The surface that this antibody Fv covers on ATP--cob(I)alamin adenosyltransferase, from Pseudomonadota, is assembled from helices, loops and strands. It mixes hydrophobic side chains with polar and charged ones. All structures and binding outcomes here are computed, not measured.

The target sequence is: MPALNPNDFALHDIQLFPVCVFRAEHATPGYAPRWEGEIDTLMRHGEPFVIVYVELDTDESHDDRKHRAVWLKQNKEALGAVCKALVSVEPDPDRRAEVAAQGEVAVKAFGIPHHAVASFGQAVSLAARLTRQPSGNDARQAGQQA

The starting design is: VH: QVQLQESGPGLVKPSETLSLTCTVSGFIDDKYHWHWVRQAPGKGLEWLGVILANEETKYNTPFTSRLTISVDTSKNQFSLKLSSVTAADTAVYYCARSFLSSSLHWGQGTLVTVSS VL: EIVLTQSPDFQSVTPKEKVTITCRASQSVIEFVHWYQQKPDQSPKLLIKHASTLESGIPSRFSGSGSGTDFTLTINSLEAEDAATYYCQQNNQFPLTFGQGTKLEIK

A model of the two together, with the target as the first chain:
């Protein structure tokens, strides 16, 4: 299987693979095709991973949101085979609850579990658990916390 | 603002182990990588290694057999041990941190001289 | 390992002049180049991160540009206090590497 090359990843920090950290400051309007290409590279690599968002600012352009939504629907099954979760790190409890609720909408639309956690260390620990051989029920239930 | 301060012996004998500690003025946060860099007198900067946020270590190739980087979160410290030193290891040693894989923010530096 | 080559090694400059320092990577580092200033007997200080983003508190006369393999640090109107050694650094891949440094002196 193809090895991961850091030069293929401008929008994701893969240094801690299988923890893949989204670089929000690099995601300028028009970023969706690059994002999709990087996720495709992770899927072709074939090892389980999670995508982590650290205190994400959320103002994505309409065009990028639409572009990614179409791509996610088209790639739902392939992505779900290797992407075990989307994990949001939000230290503030009110923000964390808000992000968890937003994540449930994405879970229903695209079938990838979402978790909201209080610290990066929690995200790393969760990623370790989810990228082993977990039961499918555990992954589904974890994606529905509020 | 977080400050990094190196400490340890300024003089180490050849063949012995150089041991340094970096004290962090805040909590060692779990989203930072913690680095050691050195600078021989009159020379450029040389990256030695890092302990990552997940406590995995990466060492620069020349140092893989001699270097150990570790963290003690209860003391807000991370450490460097470099074994079997020679005069070539004389340098100012800096600790530094990065927010994950971003730019470095540096400590004050400490001179270590390797001499009989 | 990614080699960073800076140019020039030395430059003697007059206050108010525009100064340009280049950094060339042996292979693409996308935009993961950072610039540091080091004055005698001091630790390095971050000036520019991710090729072009000015660090908070750094004077606006400093700017950075480039992507891929070719990067530039510019000082648009040199001040006497800018006499220092300047380093580029990449963190696209381990090991992290630095350029050899560019020393600026005031005439």
């Amino acid at each position: 299987m193809p090895a991961l090359n850091p030069n293929d990843f401008a929008l994701h920090d893969i240094q801690l693979f299988p923890v893949c950290v989204f670089r929000a400051e690099h995601a300028t309007p028009g970023y969706a095709p690059r994002w999709e290409g990087e996720i495709d590279t992770l899927m072709r690599h074939g090892e389980p991973f999670v995508i982590v968002y650290v205190e994400l600012d959320t103002d994505e352009s309409h065009d990028d949101r639409k572009h990614r939504a179409v791509w996610l629907k088209q790639n739902k099954e392939a992505l779900g085979a290797v992407c075990k979760a989307l994990v949001s790190v939000e230290p503030d409890p009110d923000r964390r609850a808000e992000v968890a609720a937003q994540g449930e909408v994405a879970v229903k639309a695209f079938g990838i579990p979402h978790h909201a956690v209080a610290s990066f260390g929690q995200a790393v620990s969760l990623a370790a658990r989810l990228t082993r051989q977990p039961s499918g029920n555990d992954a589904r239930q974890a994606g529905q916390q509020a | 603002q977080v400050q990094l301060q190196e400490s340890g012996p300024g003089l180490v004998k050849p063949s012995e182990t150089l041991s340094l500690t970096c004290t962090v003025s805040g909590f060692i946060d779990d989203k930072y990588h913690w680095h050691w860099v050195r600078q021989a007198p009159g020379k450029g900067l040389e990256w030695l290694g890092v302990i990552l946020a997940n406590e995995e270590t990466k060492y620069n190739t020349p140092f893989t057999s001699r270097l150990t980087i570790s963290v003690d979160t209860s003391k807000n410290q991370f450490s460097l041990k470099l074994s079997s030193v020679t005069a070539a290891d004389t340098a100012v040693y800096y600790c530094a941190r990065s927010f994950l894989s971003s730019s470095l923010h540096w400590g004050q530096g400490t001179l270590v001289t390797v001499s009989s | 390992e990614i080699v960073l080559t800076q140019s020039p090694d030395f430059q003697s400059v007059t206050p108010k002049e525009k100064v340009t320092i280049t950094c060339r990577a042996s292979q693409s580092v996308i935009e993961f180049v950072h610039w540091y200033q080091q004055k005698p007997d001091q630790s390095p200080k971050l000036l520019i991160k991710h090729a072009s983003t000015l660090e908070s508190g750094i004077p606006s006369r400093f700017s950075g540009s480039g992507s891929g393999t070719d990067f530039t640090l510019t000082i648009n109107s040199l001040e006497a206090e800018d006499a220092a050694t300047y380093y580029c650094q990449q963190n696209n891949q381990f090991p992290l590497t630095f350029g050899q440094g560019t020393k600026l002196e005031i005439k």

Binder residues carry H: for the heavy chain or L: for the light, and target residues have no prefix. Numbering is sequential along each chain.

We begin with L:F94K in CDR-L3, where the phenylalanine rests against Q15. For this mutant, the interface is predicted to bind far worse than in the starting design. No reliable bound arrangement emerges, so we can only infer that a flexible, charged lysine is a poor substitute for a flat ring. The start remains our working design.

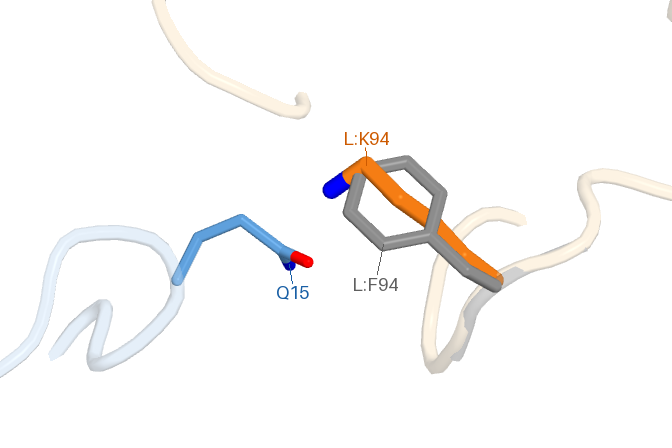
L:F94K beside Q15, laid onto the earlier pose, with the old side chain gray, the new one orange and the target residue blue. Here and below, any dashes link polar atoms that lie close in one sampled model; the text counts only contacts that most of the models share.

The next mutant pairs H:S101Q with L:E31K. The serine, in CDR-H3, hydrogen-bonds to D13 through backbone and side chain, while the glutamate, in CDR-L1, touches and hydrogen-bonds to H26. With these changes, predicted affinity falls sharply, and neither is kept. The binder cannot be placed with confidence, and either the longer glutamine or the charge reversal could be responsible.

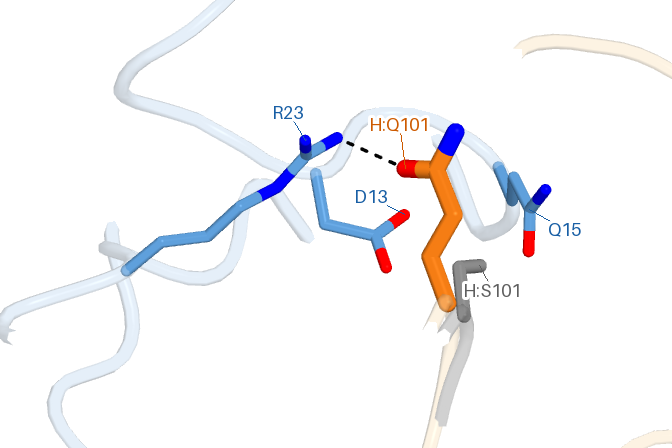
H:S101Q with target residues D13, Q15 and R23.

Now consider H:A53T, at a CDR-H2 alanine that touches F120. When this change is modeled, the complex is strongly destabilized, so alanine stays. There is no trustworthy structure to inspect, but a branched, partly polar threonine may fit badly where a methyl group sat.

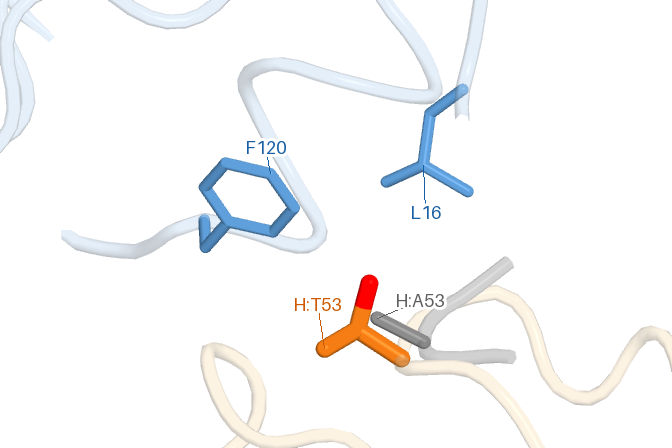
H:A53T with target residues L16 and F120.

H:L52N and H:L100M together replace a CDR-H2 leucine lying against L16 and a CDR-H3 leucine lying against V21 and F120. For this mutant, computed binding is far worse, and both leucines stay. The bound geometry is uncertain. Asparagine plausibly suits L16 poorly, and methionine changes the hydrophobic shape, but we cannot separate their effects.

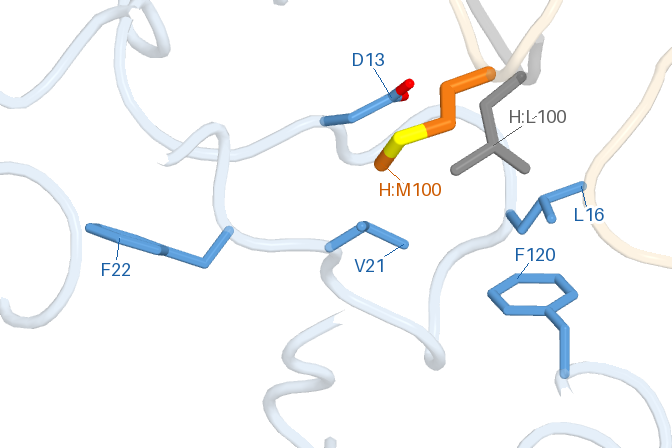
H:L100M laid onto the earlier pose, with D13, L16, V21, F22 and F120.

Next come H:S102D and L:N92L. The CDR-H3 serine has no lasting contact with the target, and the CDR-L3 asparagine hydrogen-bonds to N7. With this pair, affinity is expected to increase, and the mutant becomes the working design. The leucine lies against P6 and N7, trading a hydrogen bond for packing, and H:S101 gains a hydrogen bond to Q15. The aspartate sits near the like charge of E25, a possible cost, though this comparison judges only the pair.

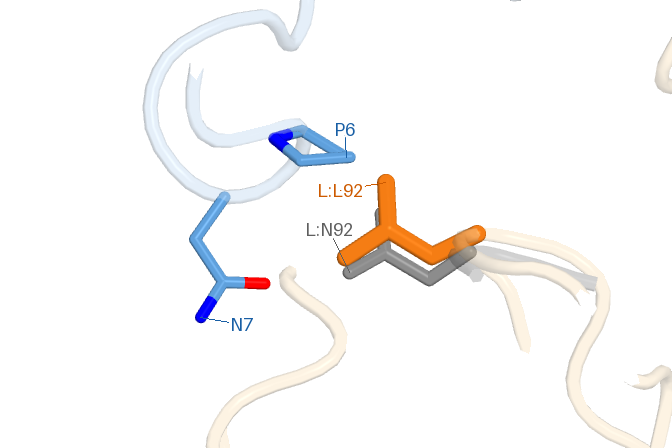
L:N92L with target residues P6 and N7.

H:S98N alters a CDR-H3 serine that does not consistently touch the target. When it is modeled, the complex is stabilized, and we carry the change forward. The asparagine makes no consistent contact either, but other residues shift. H:H33 gains a hydrogen bond to Q15, H:F99 meets F120, and H:L100 meets D13. Meanwhile H:D30 and H:A53 lose their packing against F120, and H:K31 loses a salt bridge with E55. The benefit is probably indirect, perhaps through the shape of the loop.

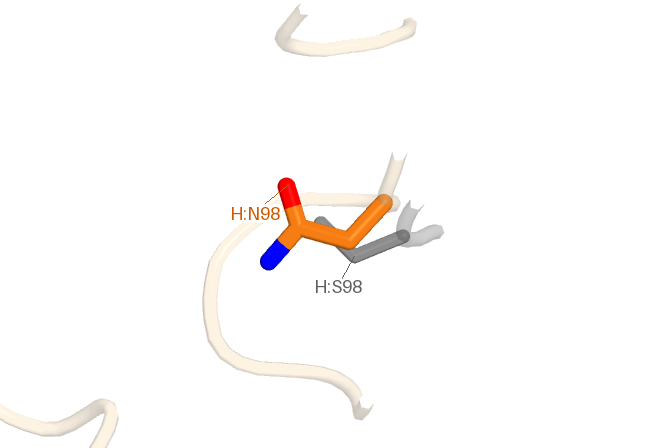
H:S98N, with no target residue near enough to draw.

L:L92N puts asparagine back where leucine covers P6 and N7. For this mutant, the interface is predicted to bind far worse, so leucine stays. The hydrogen bond to N7 returns, as does one from the backbone of L:S28 to N7. Because this change isolates the position, it suggests that covering the nonpolar proline ring is worth more than those bonds. Surface hydrogen bonds often earn little, since water can supply them too.

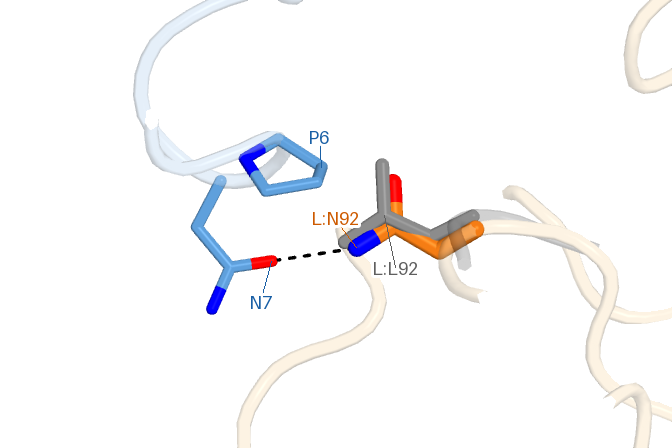
L:L92N with target residues P6 and N7.

Take L:E31S together with L:Q93I. By now the glutamate has no stable partner on the target, while the CDR-L3 glutamine touches P6. With these changes, predicted affinity rises, and both join the working design. The serine also lacks a stable partner, and the isoleucine keeps the P6 contact. A more hydrophobic neighbor may suit the proline, although removing the glutamate could matter as well.

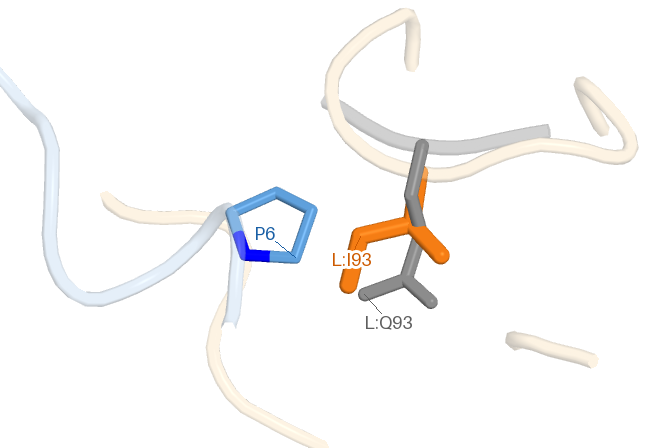
L:Q93I with target residue P6.

Staying in CDR-L3, we turn to L:N91L with L:I93L. The asparagine's backbone hydrogen-bonds to Q15, and the isoleucine touches P6. When the pair is modeled, the complex is greatly destabilized, and both changes are dropped. The local contacts survive, but those around R23 rearrange: it loses H:F99 and a salt bridge with H:D102, and gains L:F32 and a hydrogen bond from H:S101. That disturbance may explain the loss, though we cannot tell which leucine causes it.

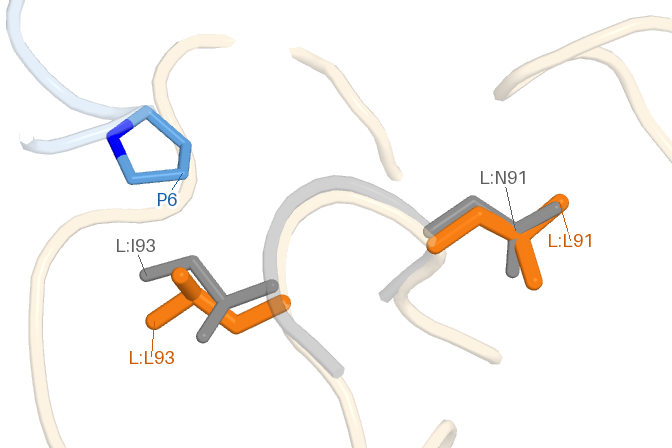
L:I93L and L:N91L with target residue P6.

Another mutant combines H:K31R and H:S101R. The CDR-H1 lysine leans on F120, and the serine hydrogen-bonds to D13. For this mutant, the modeled interface binds better, and both arginines are carried forward. H:R31 still leans on F120. H:R101 keeps the backbone bond to D13, adds packing and a salt bridge there, and hydrogen-bonds to the backbone of F9 and A10. Elsewhere, H:D30 gains hydrogen bonds to S119 and the F120 backbone, and H:F99 reaches V54. Arginine's broad, positive tip seems well matched to an aspartate near backbone carbonyls, but the gain belongs to the pair.

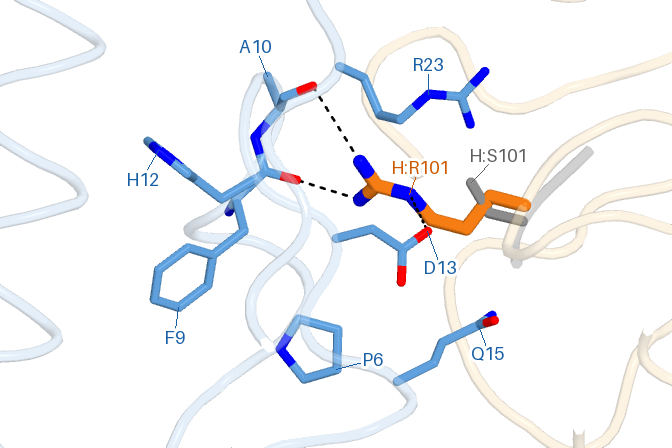
H:S101R with nearby target residues, including F9, A10, H12 and D13.

Now take H:D30H with H:R101K. The CDR-H1 aspartate hydrogen-bonds to S119 and the backbone of F120 and G121, while the arginine engages F9, A10 and D13. With these changes, affinity is expected to drop steeply, and the working design stands. No dependable pose is found. Lysine keeps the charge but may not span the same partners, and histidine may fail to replace the aspartate's bonds.

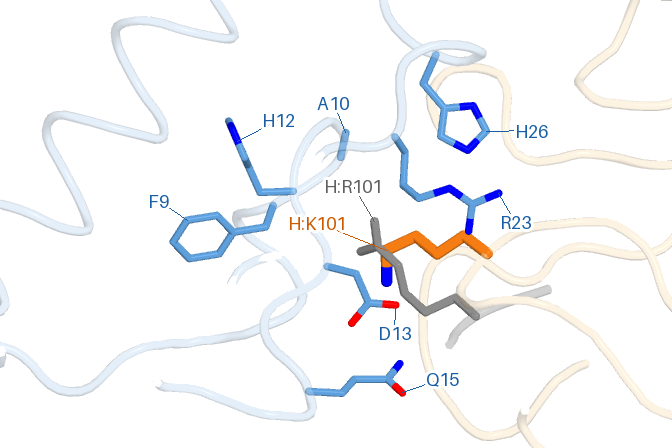
H:R101K with nearby target residues, including F9, A10 and D13.

H:R31V replaces the arginine resting on F120. When it is modeled, the complex is much less stable, so arginine stays. Valine still touches F120, and H:A53 now meets L16, but H:L52 loses L16. The hydrogen bonds from H:D30 to S119 and from H:R101 to the A10 backbone also disappear. A long side chain such as lysine or arginine may seat the heavy chain better than a short, branched one.

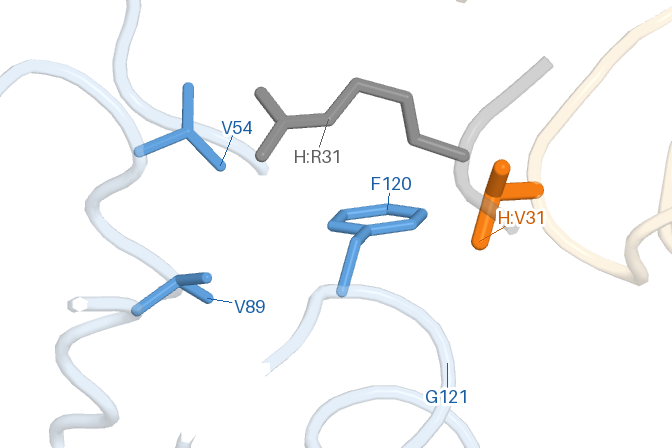
H:R31V with target residues V54, V89, F120 and G121.

H:R101H changes only the arginine that links D13 with the backbone of F9 and A10. For this mutant, predicted binding is far worse, and the change is discarded. The complex is too uncertain to read contacts from. Histidine is shorter and mostly neutral, so it probably offers neither arginine's reach and charge nor the compact fit of the original serine.

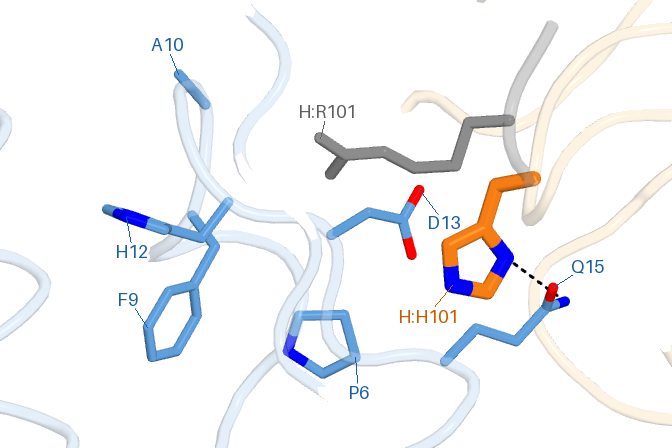
H:R101H with nearby target residues, including F9, A10, H12 and D13.

Consider H:L100N with L:N91S. The leucine nestles against D13, L16 and V21, and the asparagine's backbone bonds to Q15. With this pair, computed affinity decreases greatly, and neither change is kept. No convincing binding geometry results. Putting a polar amide against L16 and V21 is a plausible cause, but the serine may contribute.

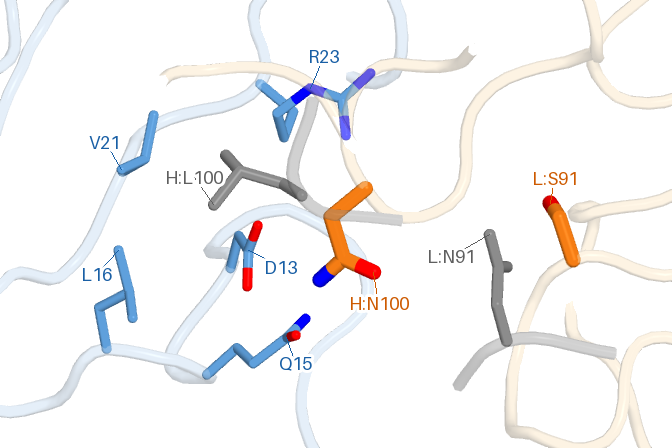
H:L100N and L:N91S with target residues D13, Q15, L16, V21 and R23.

The best design overall carries H:K31R, H:S98N, H:S101R, H:S102D, L:E31S, L:N92L and L:Q93I. It is predicted to bind far better than the start, with a confidently modeled interface.

Its sequence is: VH: QVQLQESGPGLVKPSETLSLTCTVSGFIDDRYHWHWVRQAPGKGLEWLGVILANEETKYNTPFTSRLTISVDTSKNQFSLKLSSVTAADTAVYYCARNFLRDSLHWGQGTLVTVSS VL: EIVLTQSPDFQSVTPKEKVTITCRASQSVISFVHWYQQKPDQSPKLLIKHASTLESGIPSRFSGSGSGTDFTLTINSLEAEDAATYYCQQNLIFPLTFGQGTKLEIK

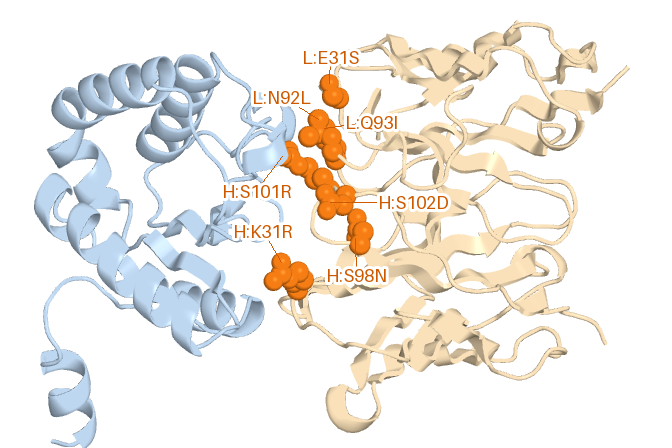
The whole final complex, with the target pale blue, the binder pale orange and the side chains that differ from the start as orange spheres.

What does this target want from a binder? In CDR-H3, the predictions favor arginine at H:101 for D13 and the nearby backbone, leucine at H:100 against L16 and V21, and asparagine at H:98, apparently as indirect support. Alongside them, H:F99 covers R23, V54 and F120, and H:D102 pairs with R23. Around F120, the predictions favor a hydrogen-bonding aspartate at H:30, a long basic side chain at H:31 and a small one at H:53, with leucine at H:52 for L16. In the light chain, they favor leucine at L:92 and isoleucine at L:93 over P6, and phenylalanine at L:94 against Q15.

The single changes to avoid, by prediction, are lysine at L:94, asparagine at L:92, threonine at H:53, valine at H:31 and histidine at H:101. Replacing H:D30, H:L52, H:L100 or L:N91 also looks risky, although that evidence comes only from paired changes.